The target is a DUF6941 family protein from Pseudomonas, possibly just one domain of it.

Target sequence: MARQLFTLYCDDIRTELGGKVSYMGCYAGVMYVPQFPATLPKLCMFLKATSPSTQPFGRVTVRVLYNDKVIGEQEIDPMSEPEPAPDDSRKRLHTIRVHFIFSPAMLPEPGLIKVRFIDEKGKEMKGTSLRIEQGDPGQFPPDTL

Starting binder sequence: MKKIIVKRPNQEATIELYDISEEDYKKAHKGILESTIKDFKEEYPGASDEAKKAYAAEIAALESILNN

The predicted pose of the binder on its target:
Amino acid sequence: MARQLFTLYCDDIRTELGGKVSYMGCYAGVMYVPQFPATLPKLCMFLKATSPSTQPFGRVTVRVLYNDKVIGEQEIDPMSEPEPAPDDSRKRLHTIRVHFIFSPAMLPEPGLIKVRFIDEKGKEMKGTSLRIEQGDPGQFPPDTL
Amino acid sequence: MKKIIVKRPNQEATIELYDISEEDYKKAHKGILESTIKDFKEEYPGASDEAKKAYAAEIAALESILNN
């Protein structure tokens, strides 16, 4: 199985009792703001990257772009020597989960927020994008999660 | 599981590192996988030739998880 990246954009991330996580105000590909420039008190991103345990992640970089400008970047080094899983009948995934929070988030103009995950070999993996458009914030509630 | 918190002005990253079976991942994430595939397919037409090869590979991998 190949490496994968899943992403989600939302207004807030909360840790619940029992270690559960709630993703509040999730976006289904587009965010409407009434005017530009806009400032949000918070914008959150959930990323989950997976790799076969036989090919664990090395040093990786997460980038967040707005109209092709890098607005956030985080290098992650999972371990210099990750523990290898025994090879048997089980297929397992080494997983990196990232909650990336902008507080505040500056939205200077309409555009596209993108998330990229660059693996240790320099291969770029694309997450889902978020379009930022002028419009009524209540017009298109999320329904695709 | 290892958890790392990196705080910066106006930005915070919480990073968790863990291991999971493919079967548990599929059971937990079916709807999310379908949404991710849709998003990749929407970006595919505007992508560079190199990016199109990567998107096709990612779509195929995700669809394989969904259909297995």
């Amino acid at each position: 199985m190949a490496r994968q990246l899943f992403t989600l954009y939302c207004d807030d991330i909360r840790t619940e009792l029992g270690g559960k996580v709630s993703y509040m105000g999730c976006y289904a590909g587009v965010m409407y703001v009434p005017q530009f420039p806009a400032t949000l008190p918070k914008l959150c991103m959930f990323l989950k990257a997976t790799s076969p345990s036989t090919q664990p992640f090395g040093r990786v970089t997460v980038r967040v772009l707005y109209n092709d400008k890098v607005i956030g970047e985080q290098e992650i080094d999972p371990m210099s020597e990750p523990e290898p899983a025994p090879d048997d009948s089980r297929k397992r995934l080494h997983t990196i989960r990232v909650h990336f929070i902008f507080s505040p988030a500056m939205l200077p103009e309409p555009g596209l927020i993108k998330v990229r995950f660059i693996d240790e070999k320099g291969k770029e993996m694309k997450g889902t994008s978020l379009r930022i458009e002028q419009g009524d914030p209540g017009q298109f509630p999320p329904d695709t999660l | 599981m290892k958890k790392i918190i990196v705080k910066r002005p106006n930005q915070e990253a919480t990073i968790e590192l863990y291991d999971i079976s493919e079967e548990d991942y599929k059971k937990a994430h079916k709807g999310i996988l379908e949404s991710t595939i849709k998003d990749f397919k929407e970006e595919y037409p505007g992508a560079s030739d190199e990016a199109k090869k990567a998107y096709a590979a990612e779509i195929a991998a995700l669809e394989s998880i969904l259909n297995n």

All structures and binding effects described here are computer predictions, not measurements.

## Mutant 1

Binder Leu17, in the second strand, rests against the target's Pro78 and Ile96, while Thr36, in the first helix, has no lasting contact. What do L17I and T36A do together?

The mutant comes out ahead in the prediction and becomes the parent sequence. Ile17 keeps both contacts and adds the target's His94, while Ala36 makes none. Isoleucine's branched shape suits strands and may fit better here, though neither substitution is tested alone.

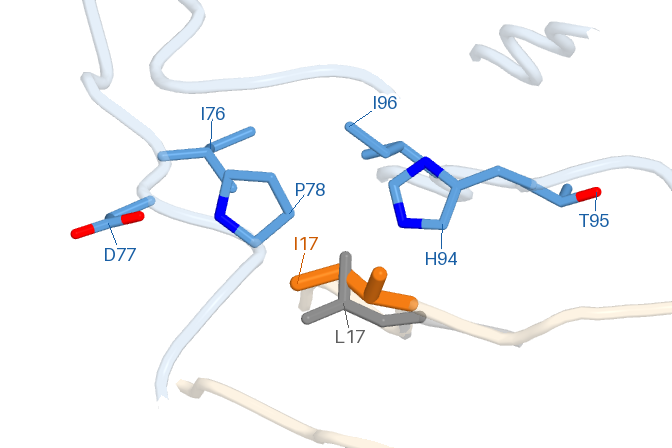
L17I near target Pro78, His94 and Ile96, with the old side chain gray, the new one orange and target residues blue. Throughout, dashed lines are the polar contacts of just the one model drawn; the text goes by what most predictions agree on, which may be fewer bonds.

## Mutant 2

Glu43, in the binder's first helix, only grazes the target's Pro142. Does shortening it with E43D matter?

The prediction hardly moves, so the parent sequence stays. Asp43 merely brushes the target's Ala28, suggesting that neither acid contributes much.

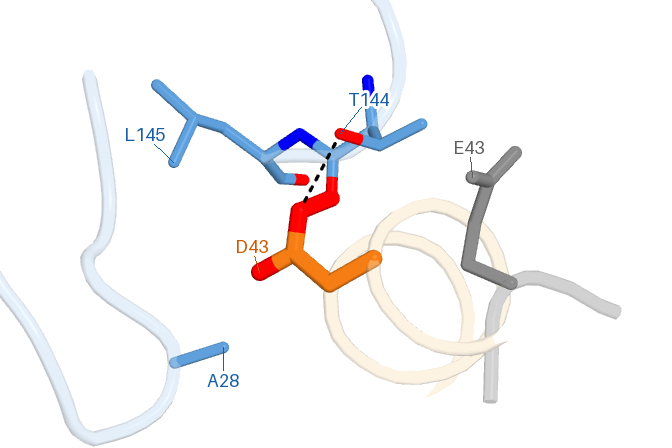
E43D with target Ala28, Thr144 and Leu145, the old binder overlaid on the new pose.

## Mutant 3

Binder Arg8, in the first strand, hydrogen-bonds to the target's Gln74. Binder Gln11 bonds to the target's Ile71 backbone and lies against its Phe100 and Phe102. How does R8K with Q11A fare?

The predicted effect is neutral, and neither is kept. Lys8 bonds to the target's Glu73 backbone instead, and Ala11 retains only Phe102, so the original contacts appear dispensable.

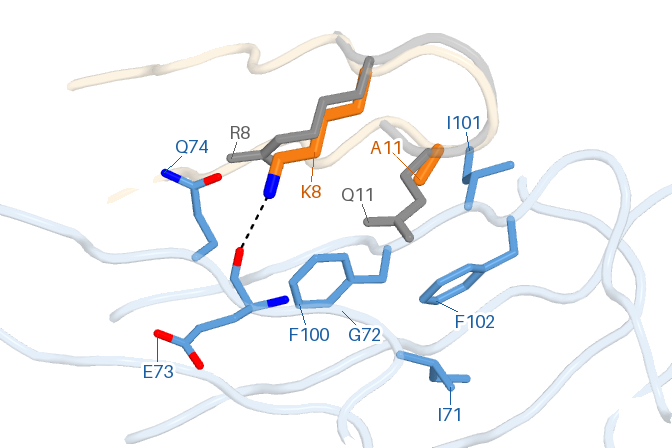
R8K and Q11A near target Ile71, Glu73, Gln74, Phe100 and Phe102.

## Mutant 4

Binder Lys2 hydrogen-bonds to the target's Asp77 backbone. Binder Ile15 meets the target's Ile76 and Val98, and Ile17 its Pro78, His94 and Ile96. What follows from K2Y, I15V and I17L?

This mutant falls far behind in the prediction and is dropped. The model cannot place it reliably, so its contacts are unknown. Trimming and reshaping two hydrophobic strand residues may loosen the fit, but losing the lysine could also matter.

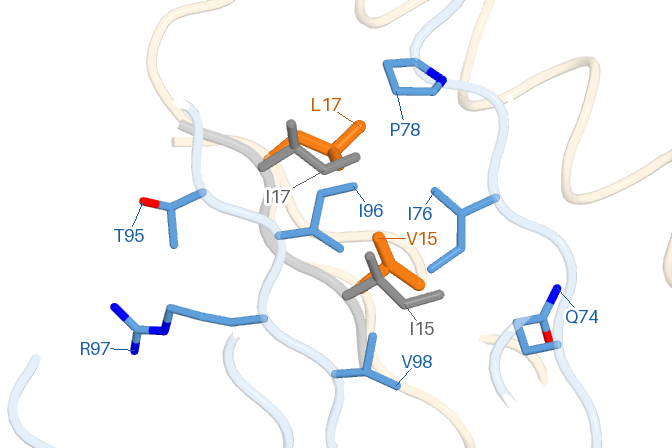
I15V and I17L with target Ile76, Pro78, Ile96 and Val98.

## Mutant 5

Binder Thr14 pairs backbone to backbone with the target's His99, and Asp39, in the first helix, has no stable partner. Are T14I and D39S expected to help or hurt?

They are expected to help, and both enter the parent sequence. Ile14 preserves the pairing, while Ser39 nestles against the target's Cys26 and hydrogen-bonds to its backbone. A small, uncharged hydroxyl may suit that loop, although Ile14 could share the credit.

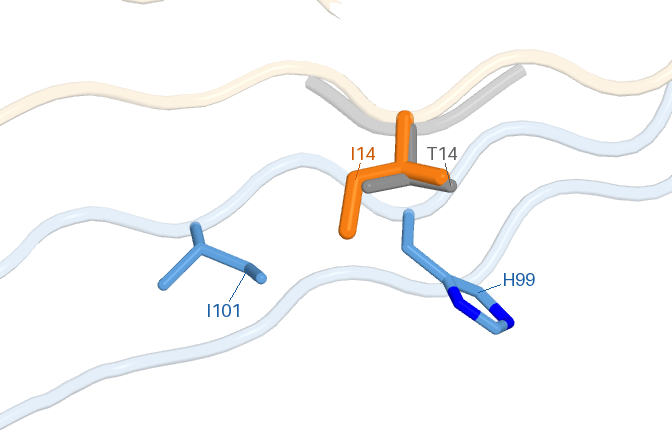
T14I beside target His99 and Ile101.

## Mutant 6

Binder Arg8 hydrogen-bonds to the target's Gln74, and Leu33, in the first helix, leans on the target's Phe6. What happens with R8F and L33F?

By the model, this mutant is less likely to bind, and it is discarded. Phe8 scarcely reaches Gln74, while Phe33 still meets Phe6. Position 8, which tolerated lysine, may prefer a polar side chain, or the ring at 33 may fit poorly.

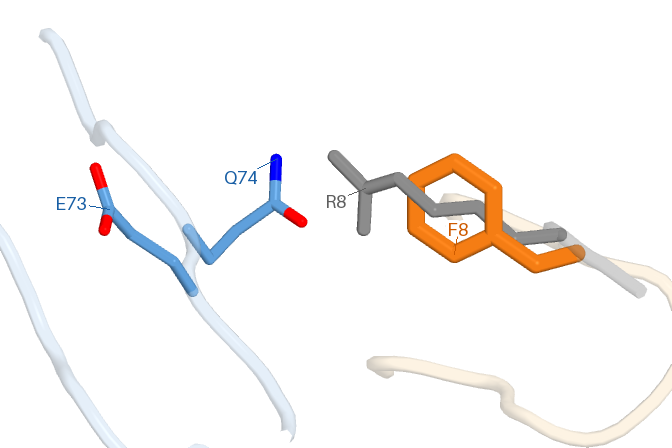
R8F beside target Glu73 and Gln74.

## Mutant 7

Asp19, in the binder's second strand, hydrogen-bonds to the target's Ser53, whereas binder Glu42 has no regular contact. How do D19Y and E42N compare?

They finish level with the parent sequence in the prediction and are left out. Tyr19 lies against the target's Ser53, Pro86 and His94, perhaps making up for the lost bond. Asn42 finds no partner.

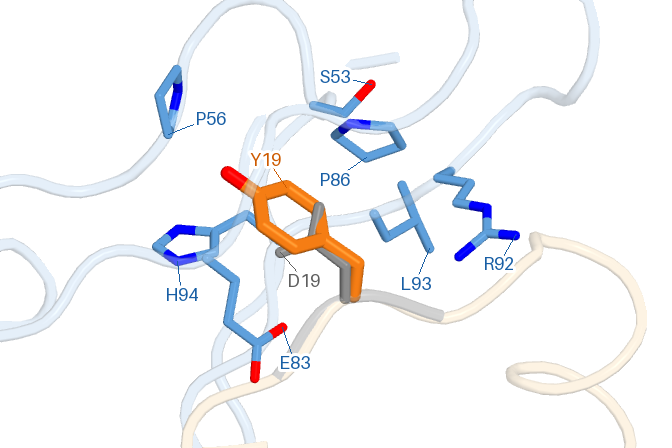
D19Y among target Ser53, Pro86 and His94.

## Mutant 8

Neither binder Glu42 nor Ala47, in the loop between the helices, consistently touches the target. Do E42S and A47P make a difference?

Little change is predicted, and the parent sequence stands. Ser42 stays clear, while Pro47 skims the target's Gln139, which binder Tyr44 now also meets. Both substituted positions seem peripheral.

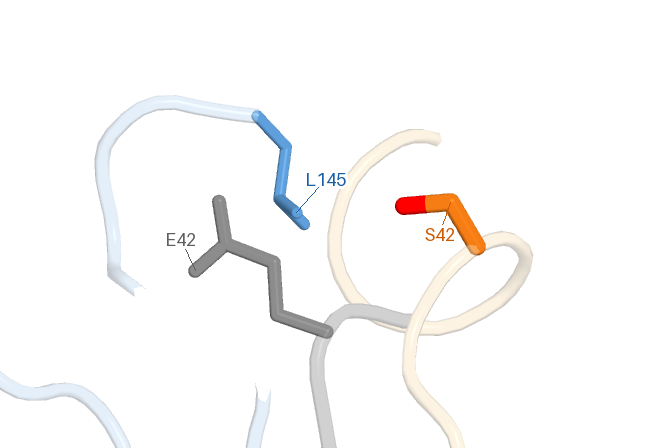
E42S with target Leu145, the old binder overlaid on the new pose.

## Mutant 9

Binder Tyr18 pairs with the target's Thr95 backbone and rests on that residue. Binder Ala47 is free, and Ala51, in the second helix, touches the target's Tyr32. What comes of Y18K, A47P and A51V?

The predicted effect is negligible, so none is retained. Lys18 keeps the pairing, suggesting that the ring is unnecessary. Val51 meets the target's Ala28 in place of Tyr32, and Pro47 just grazes Ala28.

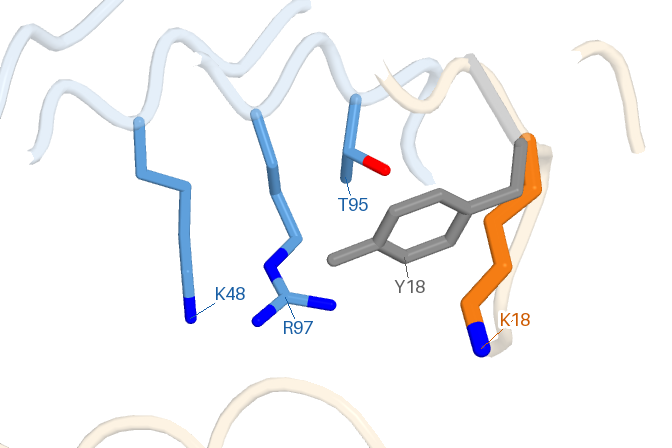
Y18K near target Lys48, Thr95 and Arg97.

## Mutant 10

Binder Ala51 offers only a methyl group to the target's Tyr32. What does A51L do by itself?

The predicted effect is positive, and Leu51 joins the parent sequence. It meets the same tyrosine, probably covering more of the ring. Its longer reach may explain why it helps when the valine-containing mutant did not.

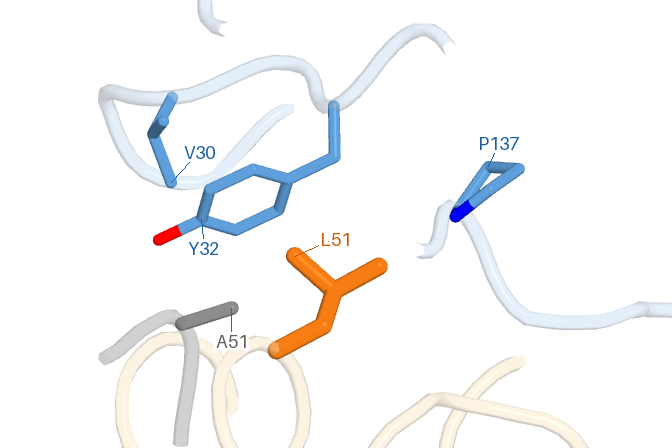
A51L with target Val30, Tyr32 and Pro137.

## Mutant 11

Binder Gln11 bonds to the target's Ile71 backbone and touches its Phe100 and Phe102. Binder Glu43 sits near a like charge, the target's Asp11. Where do Q11F and E43M leave the design?

It comes out ahead in the prediction, and both are carried forward. Phe11 contacts the target's Gly72 and both phenylalanines, and Met43 settles against its Gly25 and Cys26. Better hydrophobic contact or relief of repulsion may outweigh the hydrogen bonds lost at binder Arg8, Asn10 and position 11.

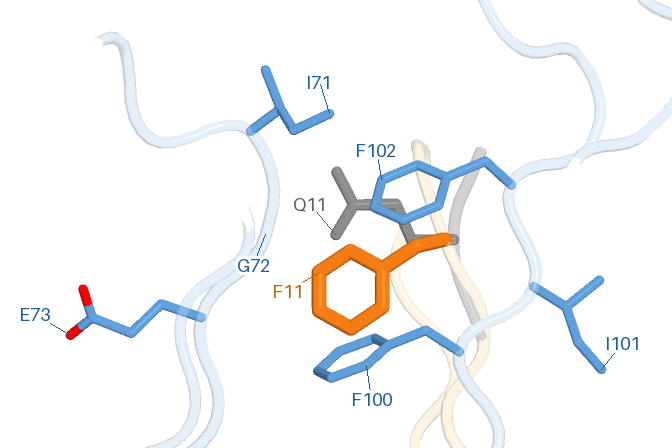
Q11F beside target Gly72, Phe100 and Phe102.

## Mutant 12

Binder Ile15 sits against the target's Ile76 and Val98, Ala47 brushes its Gly138, and Glu50 rests on its Tyr32. What is the effect of I15Y, A47G and E50W?

They are expected to hurt badly and are rejected. Tyr15 adds contacts with the target's Val62 and Gln74, but Gly47 touches nothing and Trp50 only skims its Ala28. Binder His29 also loses its hydrogen bond to the target's Lys48. The bulky rings may shift the binder, though no single substitution can be blamed.

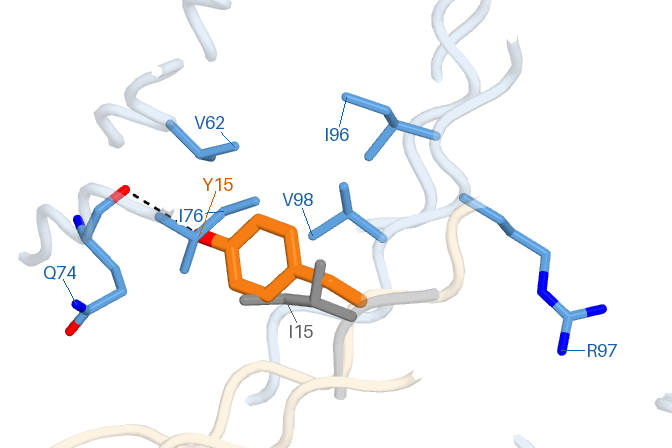
I15Y among target Val62, Gln74, Ile76 and Val98.

## Mutant 13

Binder Tyr18 still lies against the target's Thr95, paired with its backbone. How does Y18E alone perform?

The model finds this mutant more likely to bind, making it the parent sequence. Glu18 keeps the pairing and forms a salt bridge with the target's Arg97. Engaging that arginine, which neither tyrosine nor lysine did, plausibly explains the gain.

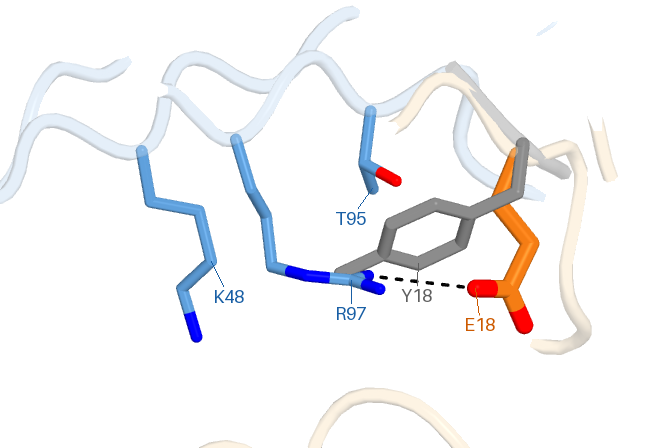
Y18E near target Lys48, Thr95 and Arg97.

## Mutant 14

Binder Glu16 has backbone pairing and a salt bridge with the target's Arg97, while Leu51 touches the target's Tyr32 and Pro137. What about E16Q with L51F?

The predicted effect is strongly negative, and the parent sequence is unchanged. Gln16 keeps the pairing but loses the salt bridge. Phe51 meets the target's Tyr32 and Phe140, while binder Gly46 and Glu50 lose contacts. The missing charge, an oversized ring, or both could be responsible.

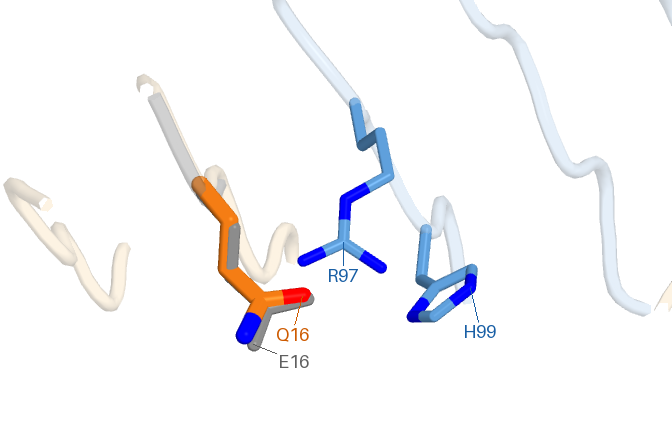
E16Q beside target Arg97 and His99.

## Mutant 15

Binder Glu18 pairs with the target's Thr95 and forms a salt bridge with its Arg97. What does E18L change?

The prediction is about the same, and glutamate stays. Leu18 keeps the pairing and lies along Arg97. Contact with the arginine's long side chain can apparently stand in for charge attraction here.

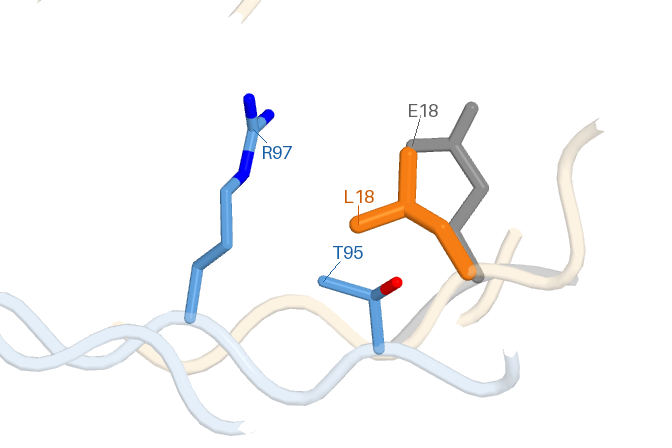
E18L with target Thr95 and Arg97.

## Mutant 16

Binder Ile20 pairs with the target's Leu93 backbone, and Met43 touches the target's Gly25 and Cys26. Do I20E and M43S shift the balance?

No real shift is predicted, and neither is adopted. Glu20 keeps the pairing and hydrogen-bonds to the target's Thr95, while Ser43 loses contact. Either the effects cancel or methionine's contacts matter little.

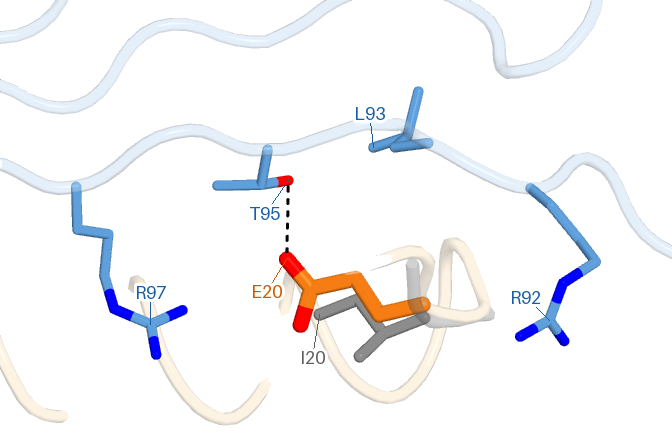
I20E near target Leu93 and Thr95.

## Mutant 17

Binder Ser21 grazes the target's Lys91 and Arg92. In the binder's first helix, Tyr25 contacts the target's Lys48, Thr50, Leu93 and Thr95, and Ile32 its Phe6, Tyr23 and Phe46. How do S21T, Y25D and I32V fare?

Together they come out ahead in the prediction and pass into the parent sequence. Thr21 rests against the target's Arg90 and Arg92, and Val32 keeps the aromatic contacts. Asp25 still touches Leu93 and forms a salt bridge with Lys48. That charge pairing is a plausible contributor, but it is not isolated.

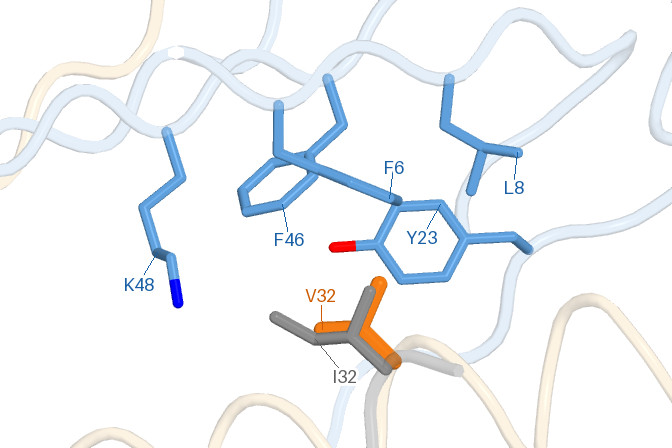
I32V among target Phe6, Tyr23 and Phe46.

## Mutant 18

In the binder's second helix, Glu50 touches and hydrogen-bonds to the target's Tyr32, and Tyr55 leans on the target's Ala28. What results from E50V and Y55F?

The mutant roughly ties with the parent sequence in the prediction and is set aside. Val50 hardly reaches Tyr32, and Phe55 still meets Ala28. Neither the hydrogen bond nor the binder's tyrosine hydroxyl seems essential.

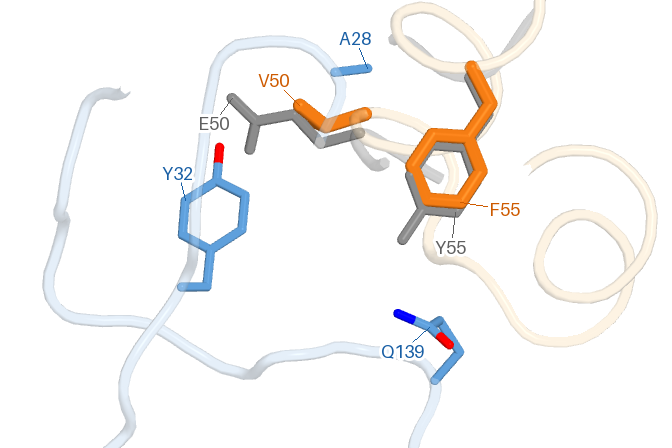
E50V and Y55F with target Ala28, Tyr32 and Gln139.

## Mutant 19

Binder Phe11 contacts the target's Gly72, Phe100 and Phe102, and Glu12 pairs with the target's Ile101 backbone. What do F11L and E12D do?

Their predicted effect is neutral, so the parent sequence remains. Leu11 still meets both phenylalanines, Asp12 keeps the pairing, and binder Arg8 and Asn10 regain hydrogen bonds. Position 11 evidently need not be aromatic.

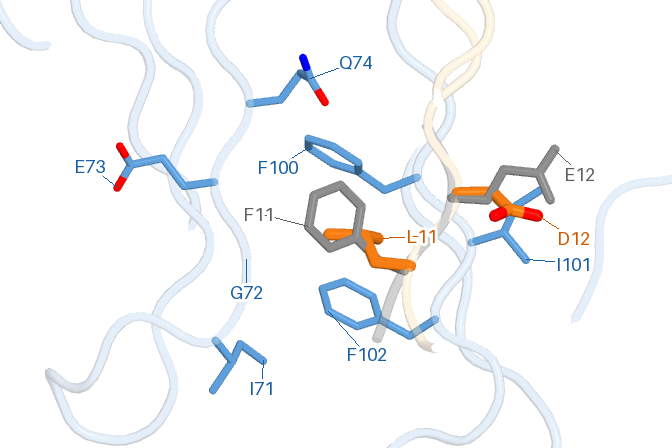
F11L and E12D near target Gly72, Phe100, Ile101 and Phe102.

## What the predictions favor

Mutant 17 is the best design overall, far ahead of the start in the prediction and with a confidently modelled interface. It carries Q11F, T14I, L17I, Y18E, S21T, Y25D, I32V, T36A, D39S, E43M and A51L.

Its sequence: MKKIIVKRPNFEAIIEIEDITEEDDKKAHKGVLESAIKSFKEMYPGASDELKKAYAAEIAALESILNN

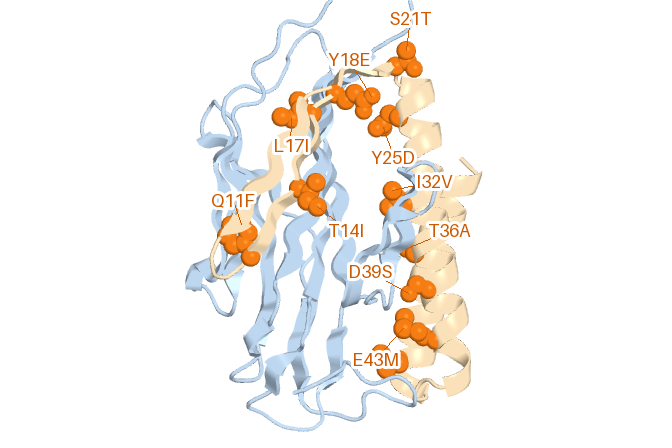
The final complex, with the target pale blue, the binder pale orange and side chains that differ from the start as orange spheres.

The predictions favor a binder strand whose even positions from 12 to 20 pair with the target's backbone from Ile101 to Leu93. Between them, hydrophobic side chains fit well: phenylalanine or leucine at 11 against the target's Phe100 and Phe102, and isoleucines at 15 and 17 against its Ile76, Val98, Pro78 and Ile96. The target's Arg97 is well served by glutamate at binder position 16 and glutamate or leucine at 18.

In the binder's helices, the favored arrangement puts Asp25 and His29 by the target's Lys48, aliphatic residues at 32 and 33 by its Phe6, a small hydroxyl at 39 by its Cys26, and leucine at 51 on its Tyr32. Binder positions 42 and 43 appear tolerant.

The changes to avoid are known only from combinations: resizing binder Ile15, removing the charge at 16, and placing large rings at 8, 33, 50 or 51 each occur in mutants predicted to bind less well.